Student: How does a binder grip a mostly helical surface where charged side chains sit among leucines and aromatic rings? The target is a DUF4224 domain-containing protein from Pseudomonadota: MFMTQQEVADLTGRSRASAQIRWLDDHRFGYVIGADGRPKVLRDVVLARLGASQQQKKEPRLRLTGS

The binder is a nanobody, starting from this sequence: EVQLVESGGGVVQPGGSLRLSCAASGFTIGIGIMYWYRQAAGIERELIASIFSNGNEDYVKSVKGRFTISRDNSENTMYLQMNSLRAEDTGLYYCAKLRDHDPDEKPPNGELDFYWGQGTLVTVSS

Folding the sequences together gives this model.
Amino acid sequence: MFMTQQEVADLTGRSRASAQIRWLDDHRFGYVIGADGRPKVLRDVVLARLGASQQQKKEPRLRLTGS
Amino acid sequence: EVQLVESGGGVVQPGGSLRLSCAASGFTIGIGIMYWYRQAAGIERELIASIFSNGNEDYVKSVKGRFTISRDNSENTMYLQMNSLRAEDTGLYYCAKLRDHDPDEKPPNGELDFYWGQGTLVTVSS
Repeated sequence: MFMTQQEVADLTGRSRASAQIRWLDDHRFGYVIGADGRPKVLRDVVLARLGASQQQKKEPRLRLTGS
Repeated sequence: EVQLVESGGGVVQPGGSLRLSCAASGFTIGIGIMYWYRQAAGIERELIASIFSNGNEDYVKSVKGRFTISRDNSENTMYLQMNSLRAEDTGLYYCAKLRDHDPDEKPPNGELDFYWGQGTLVTVSS
């Protein structure tokens, strides 16, 4: 199911279609452009991204050397 | 500036109920989307519910029909009513809000930034 126009506006914080598209691109969401020029986003795509872990980038390497 | 404080967690028997609260400051809770996440031991955080600016609600399959998200805009507080609790519902429950970036700034690798509360512990055990 596609999200409604209001749901896309809530997700992106933007009301204009071009700004919504820019936000979706910047955050790497998948979408298609509808006949009305507005981005159409699958609900499952959004849920998958919002369900992903927010882990800090970590490198398990020793950085200490004898100085 | 933005703070989220969860409360209402506790110990409850299977089949029981709890009501969680998320007090927000630094923004208006009725604008945009608010989320509930939970995290069981040894598992990554999972989204369980969301509420949109118009009051529309969305739930994951595992809680749909048992949990109800709501908010009180005059108190700037979101709630999660949890009914028919099960052992697998045990975990830390967090409220969350997606951080809005400047329109001209791009997040590295499309990362999503959230504001998180501290979490409130829900334990369902017999």

Tutor: It has to cover the oily groups without leaving polar ones buried and unpaired. All the structures and binding changes here come from a computational model that judges predicted interfaces, and none is measured.

Student: Does the D104Y mutant hold onto the target as well as the starting design?

Tutor: Yes, about as well, in the prediction. Binder Asp104 lies in CDR3, the third binding loop, and makes no lasting contact with the target. Neither does tyrosine, which may be why trading a charge for a ring matters so little. The starting design remains the running best.

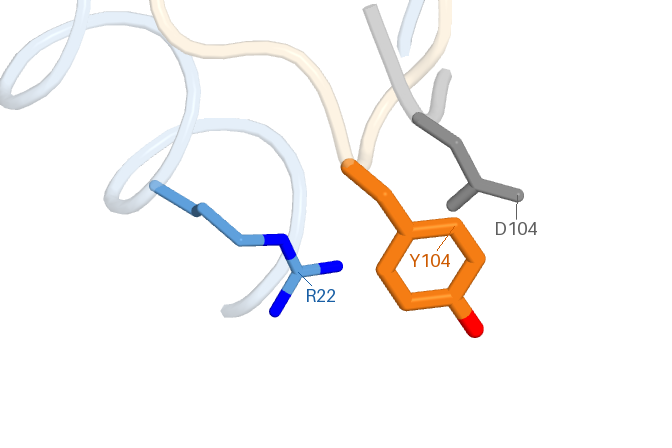
D104Y is shown with target Arg22, with the old side chain in gray, the new one in orange and the target in blue. Each close-up shows one of several predicted models, with close polar atoms joined by dashes; only those that persist from model to model count as bonds in the text.

Student: Were the binder to carry S53Y, how would it fare?

Tutor: Likely worse than the running best. Binder Ser53, in CDR2, hydrogen-bonds to target Gln6 and Asp10, and its backbone also bonds to Asp10. The tyrosine mutant cannot be placed reliably, so it is only an inference that the ring is too large for this polar spot.

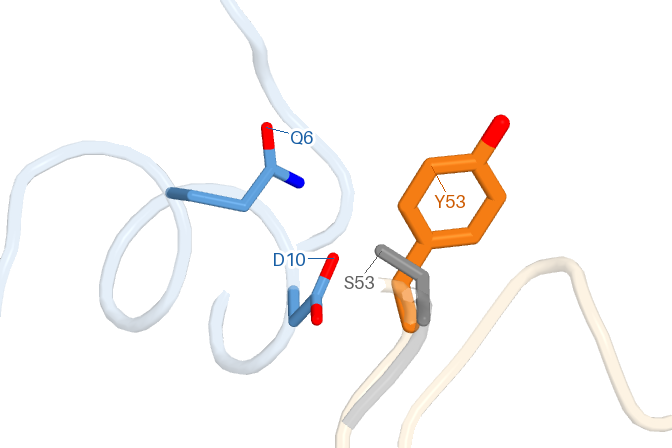
S53Y is laid onto the earlier pose, with target Gln6 and Asp10.

Student: Could S53N boost binding?

Tutor: No, it is predicted to reduce it. Asparagine can form hydrogen bonds, but there is no trustworthy pose to show whether it reaches serine's partners, target Gln6 and Asp10. Polarity alone seems insufficient.

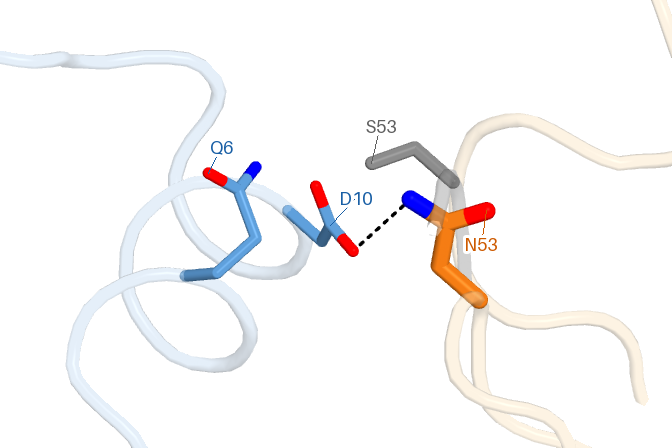
S53N is shown with target Gln6 and Asp10.

Student: Does the D100H mutant hold on as well as before?

Tutor: Yes, and it is predicted to hold better, so it becomes the running best. In CDR3, Asp100 forms a salt bridge with target Arg14. Histidine gives that up, hydrogen-bonds to the backbone of target Leu11, Thr12 and Gly13, and rests against Thr12, Gly13 and Trp23. A polar ring probably suits this patch because it can bond and pack at once. Elsewhere, binder Leu112 gains contact with target Trp23, while binder Leu47 loses target Leu50.

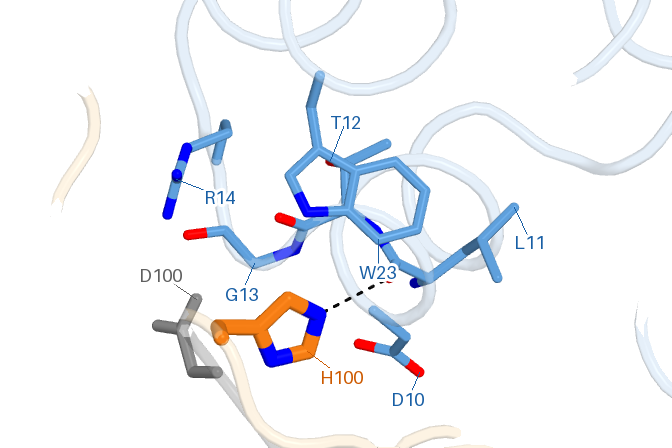
D100H is shown with target Leu11, Thr12, Gly13, Arg14 and Trp23.

Student: How would L112Y fare against this new running best?

Tutor: Likely far worse. Leu112, in CDR3, nestles among target Trp23, His27, Phe29, Arg49 and Ser53. The mutant's placement is uncertain, but tyrosine is longer, flatter and tipped with a hydroxyl, so it may not fit a hollow that suits leucine.

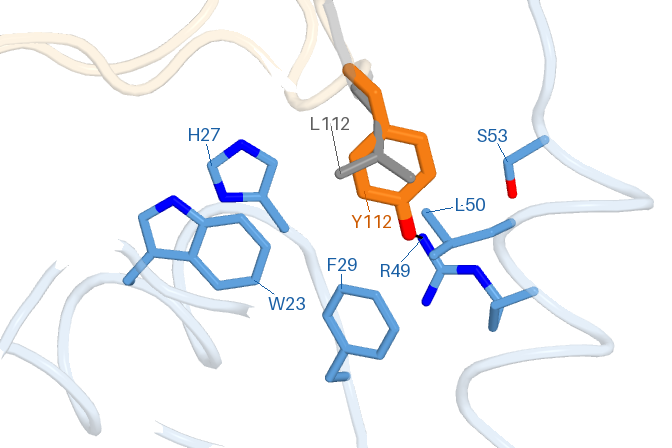
L112Y is shown with target Trp23, His27, Phe29 and Arg49.

Student: Could G110Y raise the affinity?

Tutor: No, predicted affinity falls sharply. Gly110, in CDR3, hydrogen-bonds through its backbone to target Arg49, and no dependable pose emerges with tyrosine. Glycine allows close approaches and unusual backbone angles, and this bond may need either.

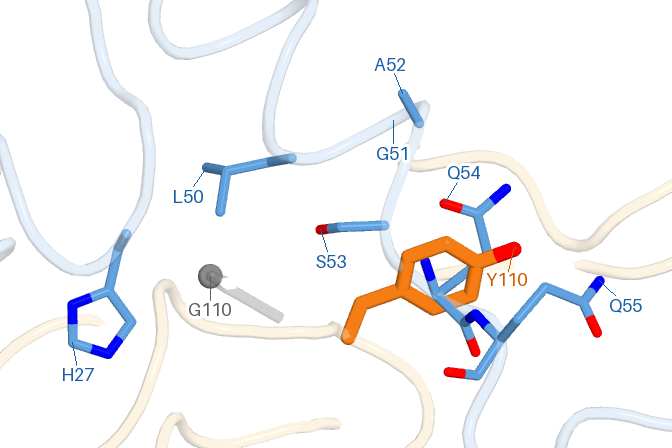
G110Y is laid onto the earlier pose, with target His27 and Leu50 through Gln55.

Student: Does the P103S/G110A mutant keep its hold?

Tutor: No, it is expected to hold far less well. Within CDR3, Pro103 leans on target Arg14 and Gly110 bonds to target Arg49. Neither replacement can be located with confidence. The result fits a need for glycine at 110, but losing the rigid proline could also contribute.

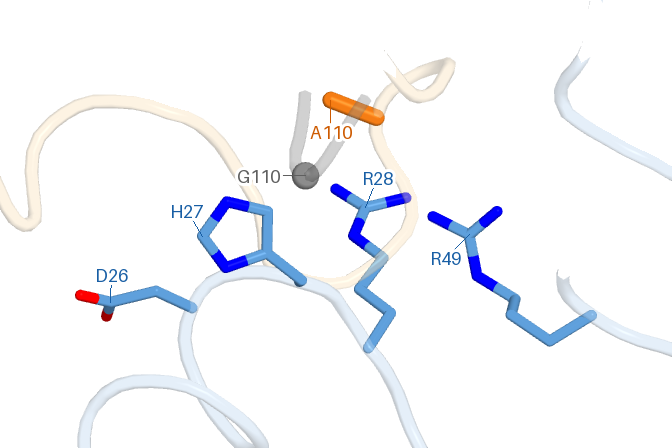
G110A is laid onto the earlier pose, with target Asp26, His27, Arg28 and Arg49.

Student: Were the binder to carry P103A/L112Q, how would it compare?

Tutor: Likely far worse, and its pose is unresolved. The pair removes the proline beside target Arg14 and puts a polar amide where leucine meets target Trp23, His27 and Phe29. Burying that amide is plausibly costly, though the two effects cannot be separated.

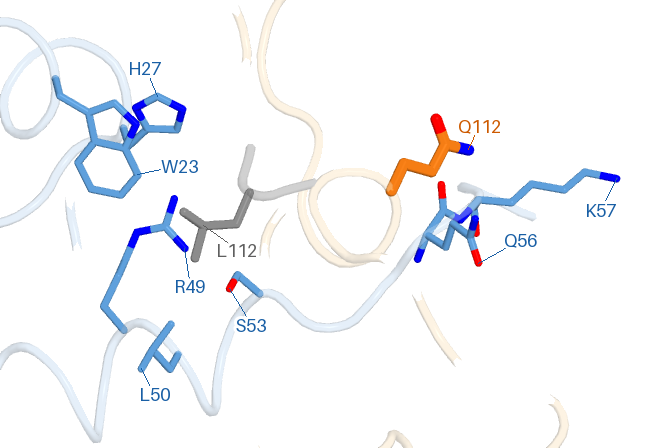
L112Q is laid onto the earlier pose, with target Trp23, His27 and Arg49.

Student: Could N109R strengthen binding?

Tutor: No, predicted binding stays about level, and the running best stands. Asn109, in CDR3, bonds through its backbone to target Arg28, which the new arginine only grazes. Binder Glu111 gains a salt bridge to target Lys57 and binder Leu47 regains target Leu50, while binder Leu112 loses target Trp23. These shifts may roughly cancel.

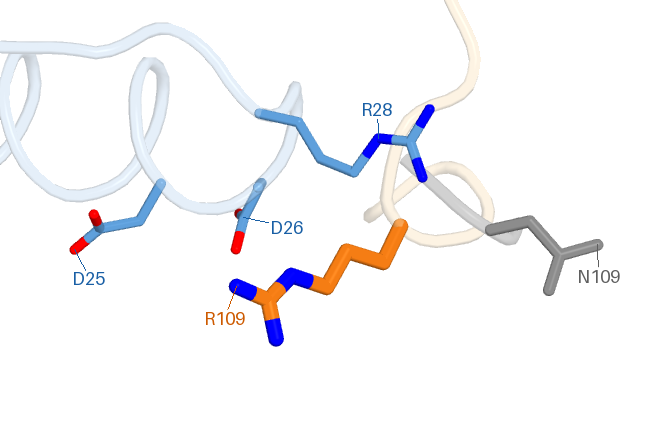
N109R is shown with target Asp25, Asp26 and Arg28, the old binder laid onto the new pose.

Student: Does the I33A mutant hold on as well as the running best?

Tutor: Yes, and far better in the prediction, so it is carried forward with D100H. Ile33, in CDR1, lies against target Asp10 and Leu11, whereas alanine touches only Asp10. The gains appear in CDR2, where Asn54 now hydrogen-bonds to target Glu7, and both Asn54 and Asn56 settle against that residue. Removing bulk from one loop may let its neighbor seat more closely.

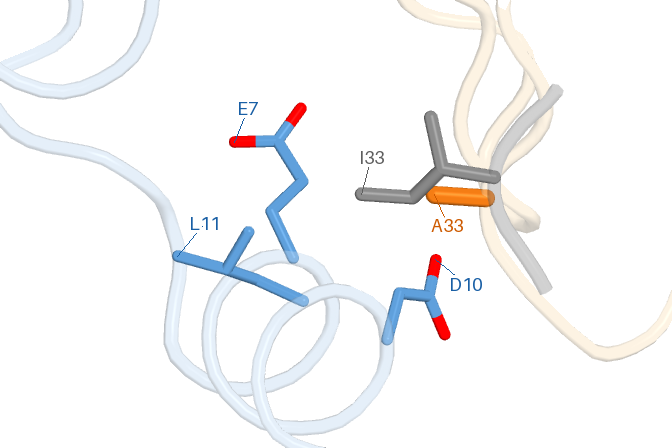
I33A is shown with target Glu7, Asp10 and Leu11.

Student: How would the binder fare with G32A/E105Y added?

Tutor: Likely better, and both mutations join the running best. Position 32, in CDR1, only brushes target Asp10 as either glycine or alanine. In CDR3, Glu105 has no stable partner, while tyrosine lightly touches target Asp26. Binder Lys106 gains a salt bridge to Asp26, and binder Ser53 loses its bond to target Gln6. Removing a nearby negative charge might free the lysine to pair, but neither mutation can be credited alone.

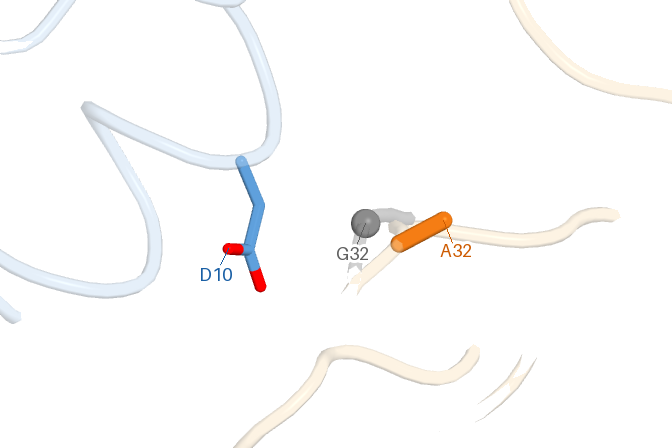
G32A is shown with target Asp10.

Student: Could F52N improve the affinity?

Tutor: No, the computed affinity drops steeply. Phe52, in CDR2, covers target Met3 and Glu7. The asparagine mutant has no reliable pose, but a small amide presumably cannot replace a broad ring lying on methionine and the carbons of glutamate.

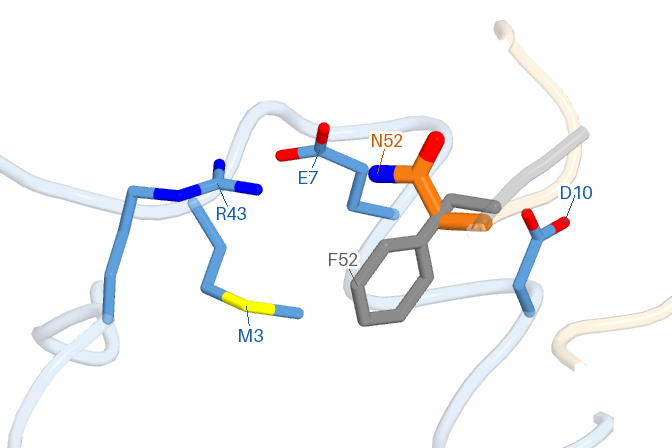
F52N is laid onto the earlier pose, with target Met3, Glu7, Asp10 and Arg43.

Student: Does the A33R mutant hold on as firmly as before?

Tutor: No, its predicted hold is far weaker. Binder Ala33 sits against target Asp10, which might seem a natural partner for arginine. With the mutant's pose in doubt, I can only infer that there is too little room, whatever the charge.

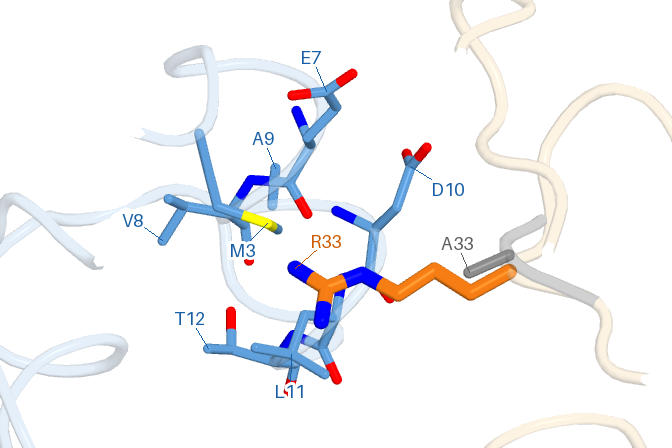
A33R is laid onto the earlier pose, with target Met3, Glu7, Asp10 and Leu11.

Student: Were the binder to carry F52I, where would it stand?

Tutor: Likely far below the running best. Isoleucine keeps phenylalanine's contact with target Glu7 but misses Met3. Binder Asn54 also lets go of Glu7, and binder Leu47 parts from the target's own Leu47. Binder Ser53 regains target Gln6 and binder Phe114 meets target Leu50, apparently without compensating. Taken with F52N, this suggests that the ring's reach and shape matter beyond its oiliness.

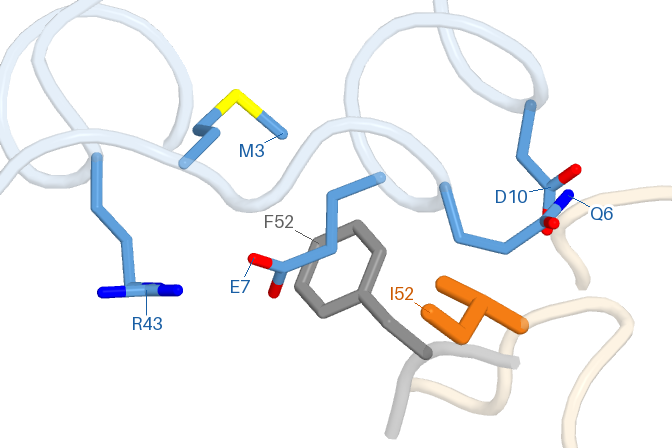
F52I is shown with target Met3, Gln6, Glu7, Asp10 and Arg43.

Student: Could H101D/E111D boost binding?

Tutor: No, it is expected to weaken it. In CDR3, His101 makes a backbone hydrogen bond to target Arg14, while aspartate there has no persistent contact. Glu111 skims target His27, Arg49 and Lys57, and the shorter aspartate skims only His27 and Arg49. Binder His100 also loses its bond to target Gly13, and binder Arg45 leaves target Gln54. Disturbance around position 101 is a plausible cause, though it is not isolated.

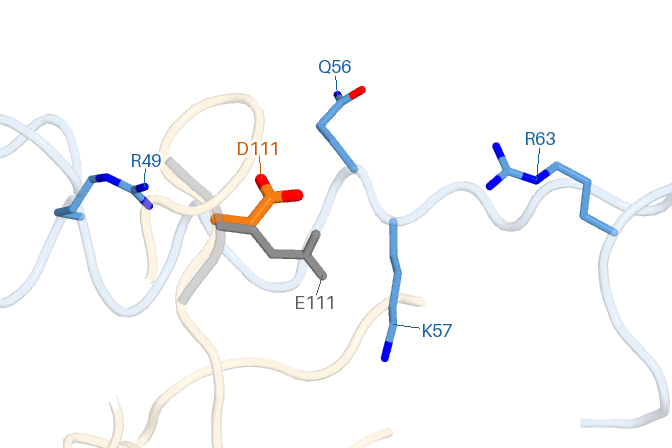
E111D is shown with target Arg49, Gln56, Lys57 and Arg63.

Student: Does the present running best hold on as well if it takes S53N?

Tutor: No, it is modelled to hold far less well. The backbone bond from binder position 53 to target Asp10 survives, but serine's side-chain hydrogen bond gives way to simple packing. A short hydroxyl seems to have a geometry here that neither asparagine nor tyrosine supplies.

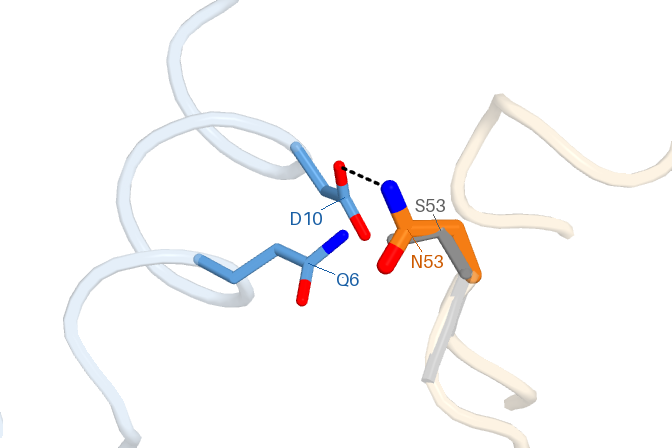
S53N is shown with target Gln6 and Asp10.

Student: How would Y105W/L112M fare?

Tutor: Likely far worse. Tryptophan loses tyrosine's light touch on target Asp26. Methionine retains only target Arg49, giving up leucine's contacts with Trp23, His27, Phe29 and Ser53. The binder shifts, and its framework residues Tyr37, Arg45 and Trp116 all leave target Gln54. Leucine's branched shape may anchor the pose, although the tryptophan could share the blame.

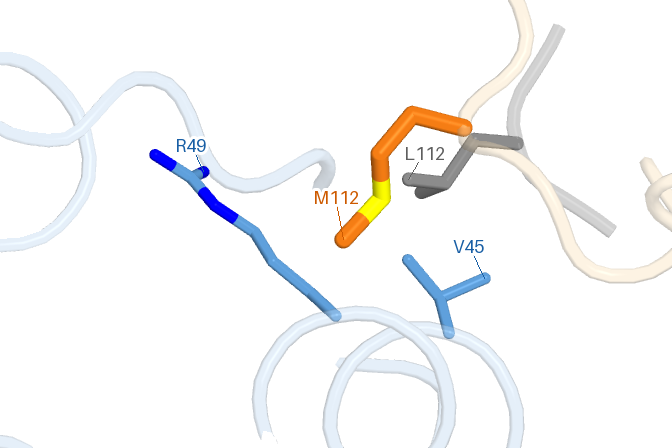
L112M is shown with target Val45 and Arg49, the old binder laid onto the new pose.

Student: Could E111T tighten binding?

Tutor: No, predicted binding is about unchanged, so the running best keeps Glu111. Glutamate makes only glancing contact with target His27, Arg49 and Lys57, and threonine only with His27. The charge seems dispensable, which hints that H101D matters more in the earlier pair.

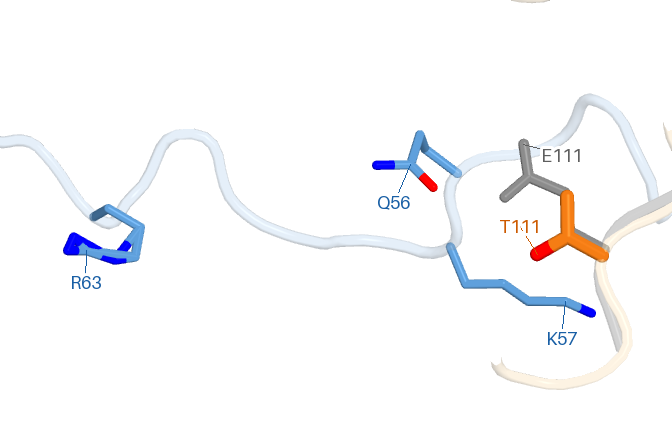
E111T is shown with target Gln56, Lys57 and Arg63.

Student: Does the I31R/A33I mutant hold on as well as before?

Tutor: No, it is predicted to hold far less well. In CDR1, Ile31 just reaches target Asp10, and arginine finds no steady partner. Ile33 touches Asp10 as alanine does, but binder Asn54 no longer rests against target Glu7. This agrees with I33A in favoring a small residue at 33, though the arginine may add a cost.

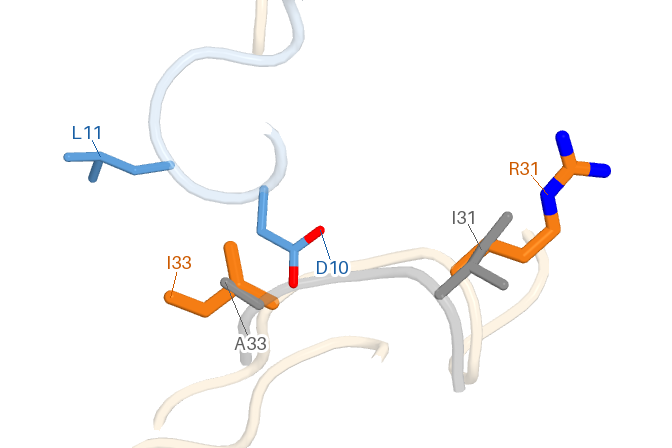
I31R/A33I is shown with target Asp10 and Leu11.

Student: Which design ranks highest overall?

Tutor: The one carrying G32A/I33A/D100H/E105Y. It is predicted to bind far better than the start, and its interface is modelled with confidence. Its sequence is: EVQLVESGGGVVQPGGSLRLSCAASGFTIGIAAMYWYRQAAGIERELIASIFSNGNEDYVKSVKGRFTISRDNSENTMYLQMNSLRAEDTGLYYCAKLRHHDPDYKPPNGELDFYWGQGTLVTVSS

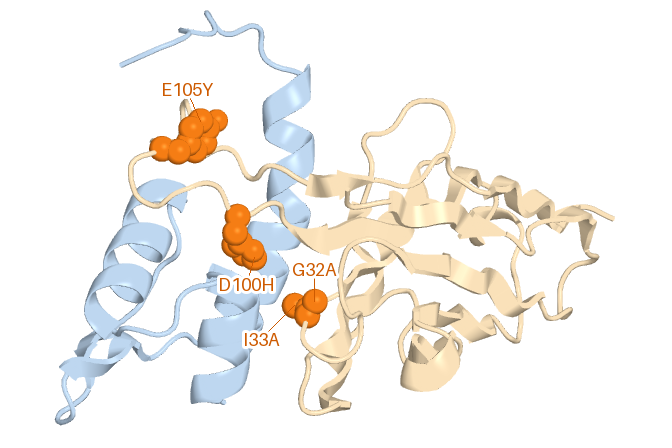
The final complex is shown with the target in pale blue, the binder in pale orange and the side chains that differ from the start as orange spheres.

Student: So what does this target want from a binder?

Tutor: Around target Met3, Glu7 and Asp10, the predictions favor a small alanine at binder position 33, an aromatic ring at 52 and a short hydroxyl at 53, with binder Asn54 and Asn56 bonding to Glu7.

In CDR3, they favor His100 against the target's backbone and Trp23, a branched, nonpolar Leu112 among the target's aromatic rings, and Gly110 bonding to target Arg49. Binder His101 adds a backbone bond to target Arg14, and Lys106 a salt bridge to target Asp26. Binder Ala32 and Tyr105 are supported only as a pair.

The framework takes part too, though no mutant probes it: binder Tyr37 and Leu47 meet target Leu50, and binder Arg45 and Trp116 meet target Gln54.

The predictions argue against bulk at binder positions 33, 53 and 110, and against replacing Phe52 or Leu112, even with other hydrophobic residues. The single mutations at 104, 109 and 111 make little difference. Here, matching size and shape appears to count for more than placing opposite charges near each other.